# Swapping side chains on an antibody against a MIP18 family-like protein

This antibody Fv covers a largely helical surface on its target, a bacterial MIP18 family-like domain-containing protein, and reaches onto the C-terminal tail. All structures and binding effects here are model predictions, not experimental findings.

Target sequence: MTLKERIEDALRGVIDPGTKLDIMRMKLVRDILIDQDGGVNLTFRPASPVCPMAFKLCYDIKTAVQQVEGVKGVEVKVAGYDRADELMEVLKQAGNQ

Starting antibody: VH: QVQLVQSGAEVKKPGSSVKVSCKASGGSSSVQLWSWVRQAPGQGLEWMGWIISKFFIENYAQKFQGRVIITADESSNTAYMELNSLKSEDTAVYYCAKAAYQKTPDGKTRTLVAAAIWGQGTMVTVSS VL: DIVLTQTPLSLPVSLGDQASISCRSSQSLLNSDGNNNLHWYLQKPGQSPKLLIYKASNRFSGVPDRFSGSGSGTDFTLKISRVEAEDLGVYFCSQNNLLRPTTFGAGTKLELK

Predicted complex (target, then binder):
Amino acid sequence: MTLKERIEDALRGVIDPGTKLDIMRMKLVRDILIDQDGGVNLTFRPASPVCPMAFKLCYDIKTAVQQVEGVKGVEVKVAGYDRADELMEVLKQAGNQ
Amino acid sequence: QVQLVQSGAEVKKPGSSVKVSCKASGGSSSVQLWSWVRQAPGQGLEWMGWIISKFFIENYAQKFQGRVIITADESSNTAYMELNSLKSEDTAVYYCAKAAYQKTPDGKTRTLVAAAIWGQGTMVTVSS
Amino acid sequence: DIVLTQTPLSLPVSLGDQASISCRSSQSLLNSDGNNNLHWYLQKPGQSPKLLIYKASNRFSGVPDRFSGSGSGTDFTLKISRVEAEDLGVYFCSQNNLLRPTTFGAGTKLELK
């Protein structure tokens, strides 16, 4: 499997606790880009601009991708969320390898 | 200036549970990230886990997964650590720690230090 | 898990000496934001740990300027320019990026000769 395919498989393991669906079926992750060095960029768009679980889901997304072998770091953009700037600040602190 | 005050020492039997509290007072903080770390007598520091309760984020060390529960009551500014199925090797001082933002070296942004401020510690002794 | 190896484990000094403590990481702690996720703590006898240095080289509030941190990637150093009695205790390095388990070095005991 390619690195991208392994990332997508890891993301299918991330479950929204409200819907019980994986976040890939819910289309919450878009624009997955992988650079030559194993750096990953993706966009998280929660189902609602006021989603109460957005921080947890985004943290779980970053964690799941970071744990995939060959991933050196994960940058997450947050779109369509009222507290996007606050969420991105918290994720920035969660660091990359 | 933020201070963390923990509940008092406890003596427990093997197989029981312990719940240690940690109350923050003084100063202010916008980040409610609580960590728990323990130190067995004469030993080093061992991270147990942390939470951000209001964001439903938690992370536990593999060793404690299934035995430790970390919670927080934001209205009372208090965190709790519960350790179940106690064994004699769980005898240790248990510390809470709280995150604080600090300026980055470039001075333009801030960075989070997860264990910036520590409580006084709570001795838990497990003996048969 | 990331292993942090401190040397020396015991560092006997006289007051006024310079002291240097090493921490080596099994993996790079350099984050993509340019910061190293390495912190230094002092635990004085009978007390809880206290933060001294965050992100490799930044002194925490109230920490005297005789303490300095340096290093990047896998090799880090804490230096004390003139040891005072209040500096005695155990120094720990620690790493934390909030995504992987936090780990600590085994500690370096700074003690009088």

Numbering runs sequentially along each chain, and antibody residues are marked heavy or light. Each variant is built from and compared with the parent, the best design so far.

## Heavy F55V/R110S with light N97I

Would this variant bind less well than the parent?

Result: Yes, far less well, the model predicts, and it finds no reliable pose. In the parent, heavy F55 in CDR-H2 rests against target F55, heavy R110 forms a salt bridge with target E89, and light N97 touches target G95. A ring, a charge and an amide go at once, so no single swap can be blamed.

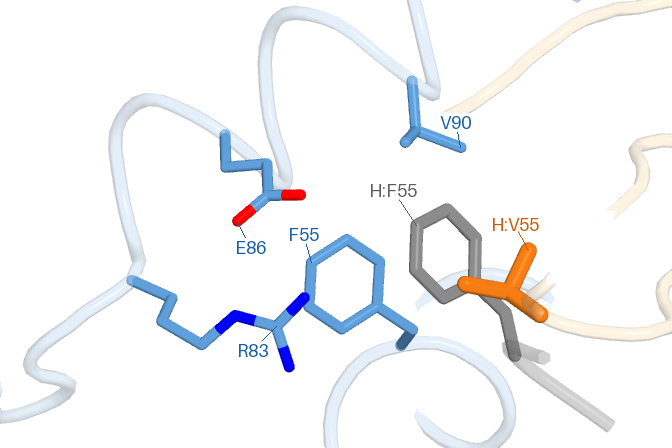
Heavy F55V near target F55, R83, E86 and V90, with the old side chain gray, the new one orange and the target blue. Throughout, dashed lines are the polar contacts of just the one model drawn; the text follows the consensus of the predictions, so the two can differ.

## Heavy I57L with light L30V/L99F

Do these swaps improve binding?

Result: Yes, predicted binding goes up, and this becomes the parent. Light F99 in CDR-L3 keeps the leucine's contacts with target Y59, K62, T63 and A94 and adds L91 and G95, perhaps because a ring fills the space more fully. Heavy L57 still lies against target K56 and Y59, while light V30 makes no steady contact.

Heavy A114 and light N37 gain hydrogen bonds to the target's tail, though the heavy R110 salt bridge goes. The three swaps share the credit.

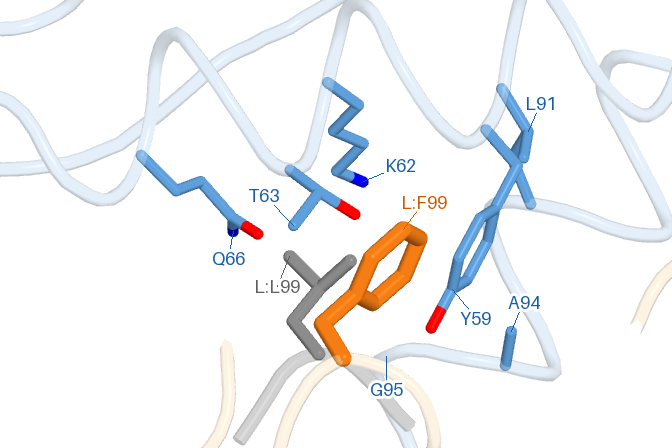
Light L99F among target Y59, K62, T63, L91, A94 and G95.

## Heavy A99S

Is this variant a weaker or stronger partner?

Result: Weaker, by prediction. Neither residue at this CDR-H3 position steadily touches the target, yet the pose shifts. Heavy F55 leaves target V90, and heavy A114 leaves target Q97. The added hydroxyl may act indirectly through the loop's shape.

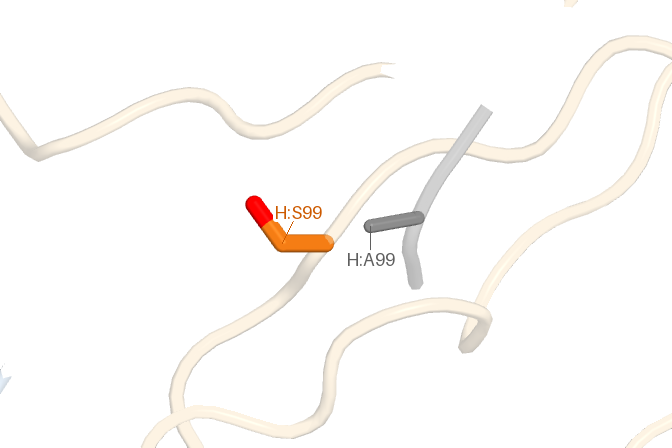
Heavy A99S, with no target residue close enough to draw.

## Heavy F56I

Would this swap weaken binding?

Result: Yes, predicted binding falls sharply. Isoleucine touches target M53 just as the CDR-H2 ring did, while light H39 loses a hydrogen bond to the backbone of target Q97. The local contacts don't explain so large a drop.

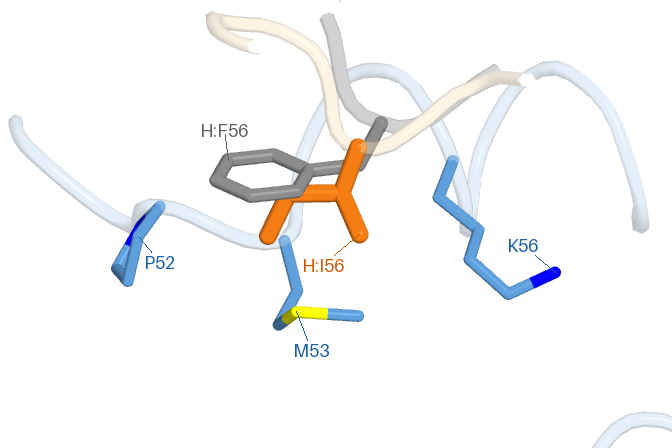
Heavy F56I beside target P52, M53 and K56.

## Heavy T111Q with light D33N/L98F

Does this combination bind better?

Result: No, it is predicted to bind far worse, with no dependable pose. In the parent, heavy T111 only grazes the target, light D33 touches target N96, and light L98 hydrogen-bonds through its backbone to target Y59 and A94. A bulky ring might disturb that close fit, but it isn't tested alone.

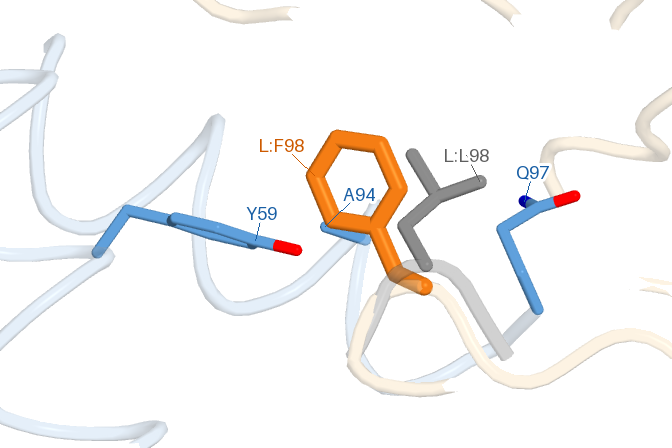
Light L98F near target Y59, A94 and Q97.

## Heavy V113I with light N96Y/F99L

Is this a weaker or stronger partner?

Result: Far weaker, the model suggests. Light L99 holds only target Y59 and A94, and both heavy I113 and light Y96 lose touch with target Q97. The heavy R110 salt bridge returns, but the tail hydrogen bonds from heavy A114 and light N37 disappear.

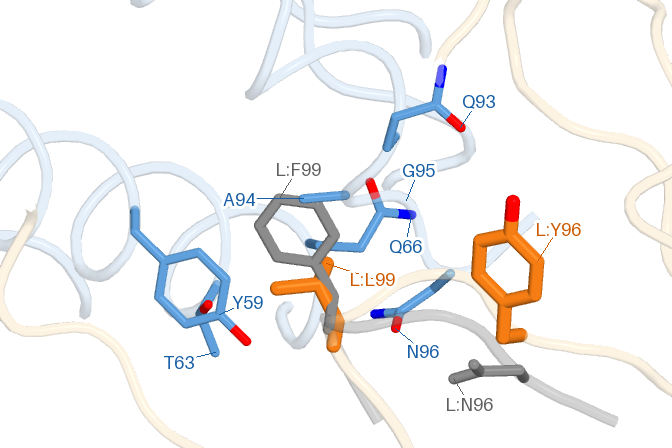
Light F99L and N96Y with target Y59, T63, Q66 and Q93 through N96.

## Heavy F55G

Would this variant bind less well?

Result: Yes, far less well in the prediction, and no convincing pose emerges. The parent's ring lies across target F55, E86 and V90. Glycine removes that packing and makes the backbone more flexible, so this position probably needs a substantial side chain.

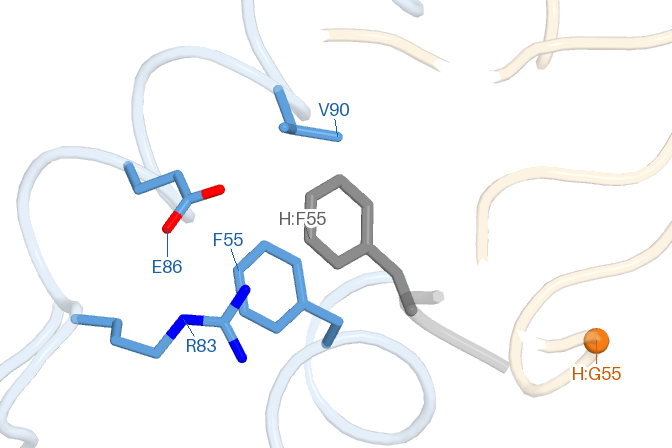
Heavy F55G laid onto the parent's pose, near target F55, R83, E86 and V90.

## Heavy K54S/V113I with light F99L

Do these swaps strengthen binding?

Result: No, computed binding is far worse. Serine removes the positive charge of heavy K54 from beside target R83, which ought to ease repulsion. But the pose shifts, light L99 misses target L91 and G95, and heavy A114 releases target Q97. Heavy I113 merely brushes target Q93.

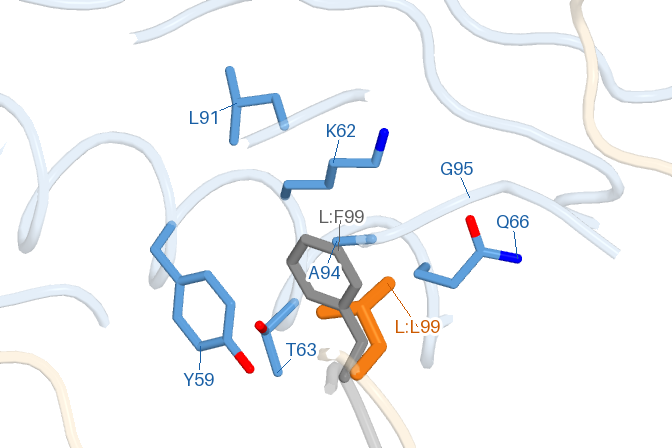
Light F99L beside target Y59, K62, T63, Q66, L91, A94 and G95.

## Light F99L

Does this swap alone make a weaker or stronger partner?

Result: A far weaker one, according to the model. Leucine keeps target Y59, K62 and A94 but loses T63, L91 and G95. The pose moves, and the tail hydrogen bonds from heavy A114 and light N37 break. This isolates the ring's value: it appears to brace the helix carrying target Y59 against the C-terminal region.

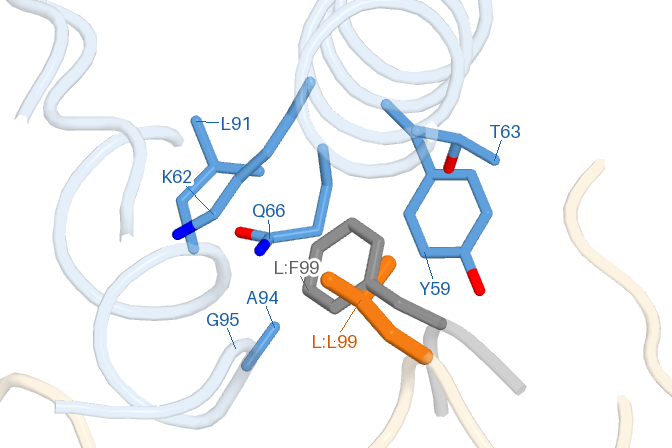
Light F99L on its own, near target Y59, K62, T63, L91, A94 and G95.

## Light N31Q/N37K/N97K

Would this variant lose ground against the parent?

Result: Yes, predicted binding is far poorer, with no trustworthy pose. Light N31 originally touches target N96, while light N37 and N97 both hydrogen-bond to the backbone of target G95. Longer side chains may overshoot these close partners, though their separate effects are unknown.

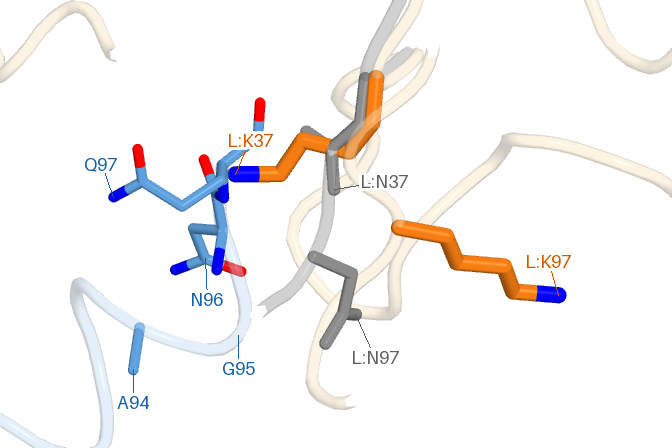
Light N37K and N97K laid onto the parent's pose, beside target A94 through Q97.

## Light N96M

Does this swap make the antibody bind better?

Result: Yes, modelled binding improves, and the swap is kept. Methionine in CDR-L3 sits against target Q97, as asparagine did. Light N37 now also touches target N96, and light K55 reaches target Q97. A flexible, nonpolar chain may seat the tail more snugly than the amide, or the rigid tyrosine tried earlier.

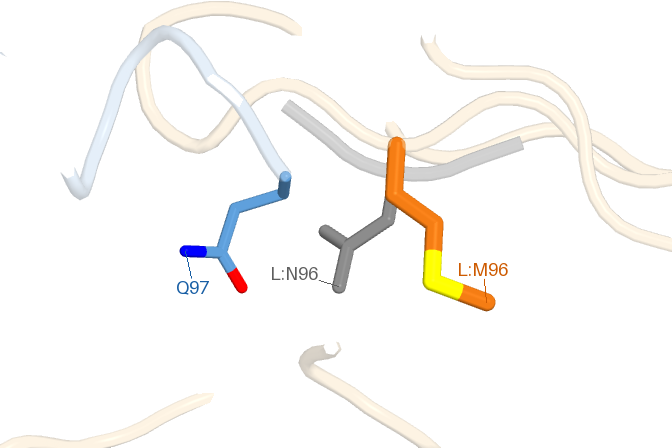
Light N96M next to target Q97.

## Heavy F55Y

Is this variant a weaker or stronger partner?

Result: Stronger, the prediction says, making it the new parent. Tyrosine preserves the packing against target F55 and V90 and adds a hydrogen bond to target E86. Its hydroxyl seems to suit a greasy patch with an acidic rim, even though heavy F56 slips off target M53.

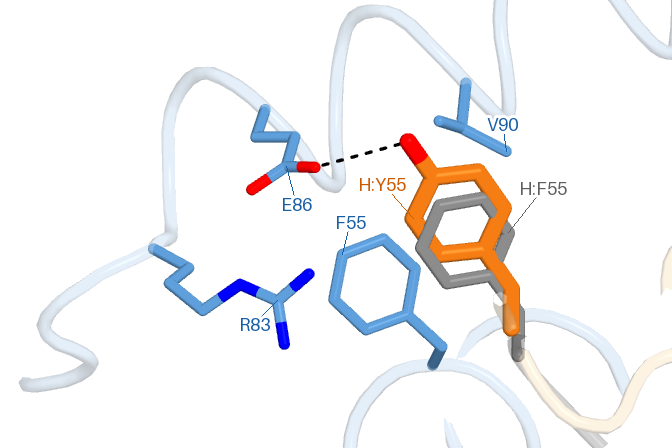
Heavy F55Y among target F55, R83, E86 and V90.

## Heavy Y55R/A99S/A114T

Would this variant bind less well than the parent?

Result: Yes, it is expected to bind less well. Heavy R55 still contacts target F55, but gives up E86 and V90 and brings a positive charge near target R83. Heavy T114 loses alanine's hold on target Q97, and heavy S99 makes no steady contact. In the shifted pose, heavy V31 picks up target F55 and E86.

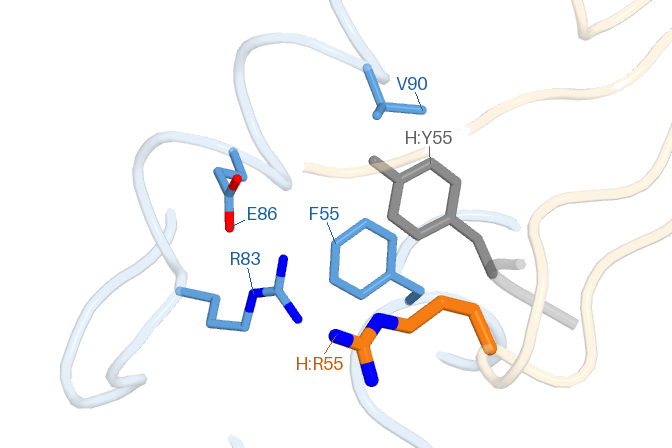
Heavy Y55R near target F55, R83, E86 and V90.

## Heavy F56Y with light S32R/N97G

Do these swaps improve binding?

Result: No, predicted binding drops steeply. Light R32 trades serine's hydrogen bond to target N96 for a salt bridge with target D35 and a bond to the backbone of target V40. Heavy Y56 gains target M53, but light G97 loses the hydrogen bond to target G95. The new contacts apparently cannot offset a looser grip on the tail.

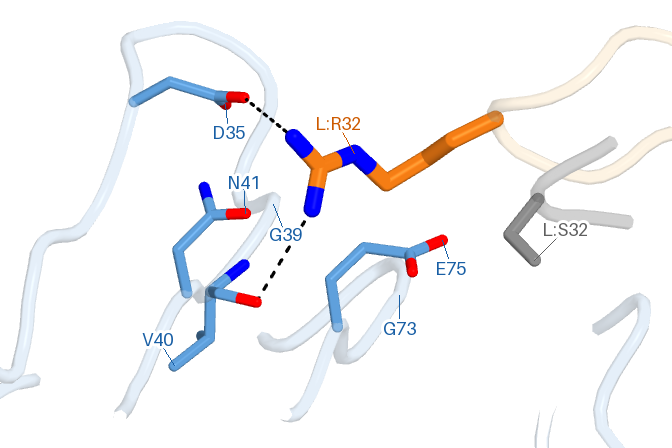
Light S32R near target D35, V40 and G73, with the parent laid onto the new pose.

## Heavy Y55R/E58L with light N31R

Is this a weaker or stronger partner?

Result: Much weaker, as modelled, and no pose is credible. The swaps replace the tyrosine bonded to target E86, a glutamate skimming target Y59, and the asparagine bonded to target N96. All three make the antibody more positive, which may be unwelcome near target K56 and R83.

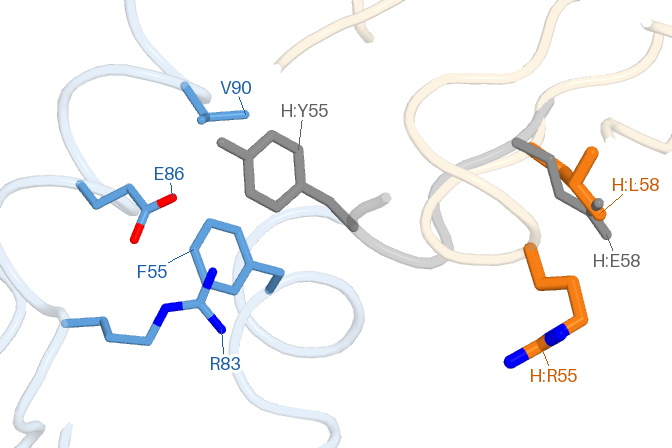
Heavy Y55R and E58L laid onto the parent's pose, with target F55, R83, E86 and V90.

## Heavy Y55R/A99S with light T102I

Would this variant bind less well than the parent?

Result: No, it is predicted to bind better, and all three swaps are kept. Heavy R55 again touches target F55, close to the like charge of target R83. The pose shifts: heavy A114 releases target Q97, while heavy V31 in CDR-H1 covers target F55, E86 and V90, seemingly taking over the tyrosine's packing.

Neither heavy S99 nor light I102 steadily touches the target. The weaker heavy Y55R/A99S/A114T variant differs only at heavy 114 and light 102, so one or both of those positions matter, but the contacts don't settle how.

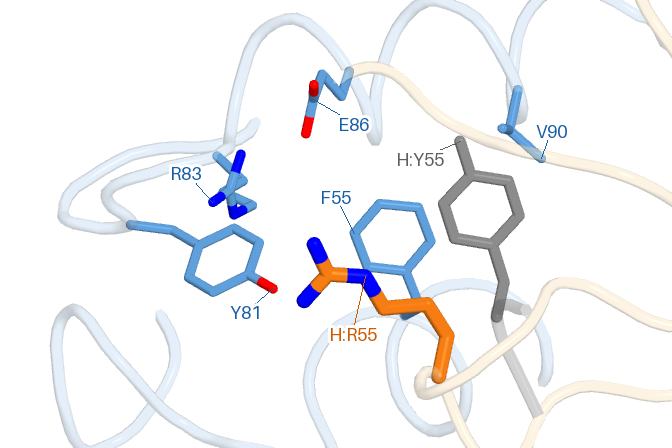
Heavy Y55R with target F55, Y81, R83, E86 and V90.

## What this target wants

That last variant is the best overall, predicted to bind far better than the start, with a confidently modelled interface. It carries heavy F55R/I57L/A99S and light L30V/N96M/L99F/T102I.

Final antibody: VH: QVQLVQSGAEVKKPGSSVKVSCKASGGSSSVQLWSWVRQAPGQGLEWMGWIISKRFLENYAQKFQGRVIITADESSNTAYMELNSLKSEDTAVYYCAKSAYQKTPDGKTRTLVAAAIWGQGTMVTVSS VL: DIVLTQTPLSLPVSLGDQASISCRSSQSLVNSDGNNNLHWYLQKPGQSPKLLIYKASNRFSGVPDRFSGSGSGTDFTLKISRVEAEDLGVYFCSQMNLFRPITFGAGTKLELK

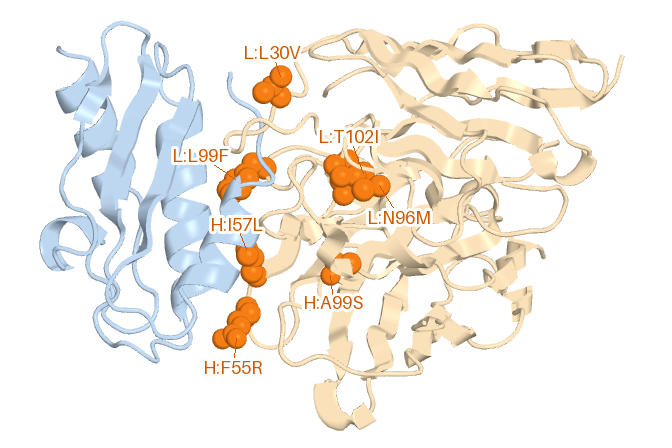
The final complex, with the target pale blue, the antibody pale orange and side chains that differ from the start as orange spheres.

The predictions favor phenylalanine at light 99, spanning target Y59, K62, T63, L91 and A94, with heavy W50, L57 and N59 also gathered around target Y59. They favor cover for target F55 and V90 too. At heavy 55, tyrosine beats phenylalanine, while arginine succeeds only in one combination, with heavy V31 sharing the patch. Phenylalanine is preferred to isoleucine at heavy 56, and methionine to asparagine at light 96.

The C-terminal region appears to want polar partners. In the final model, heavy Y101 and R110 engage target E89, while heavy T111 and light N31, S32, K55 and L98 hydrogen-bond along target K92 to A94.

The predictions argue against shrinking heavy 55 or light 99, adding heavy A99S on its own, or lengthening several tail-binding asparagines at once. They also caution against judging a swap by one new salt bridge, since the whole pose can move around it.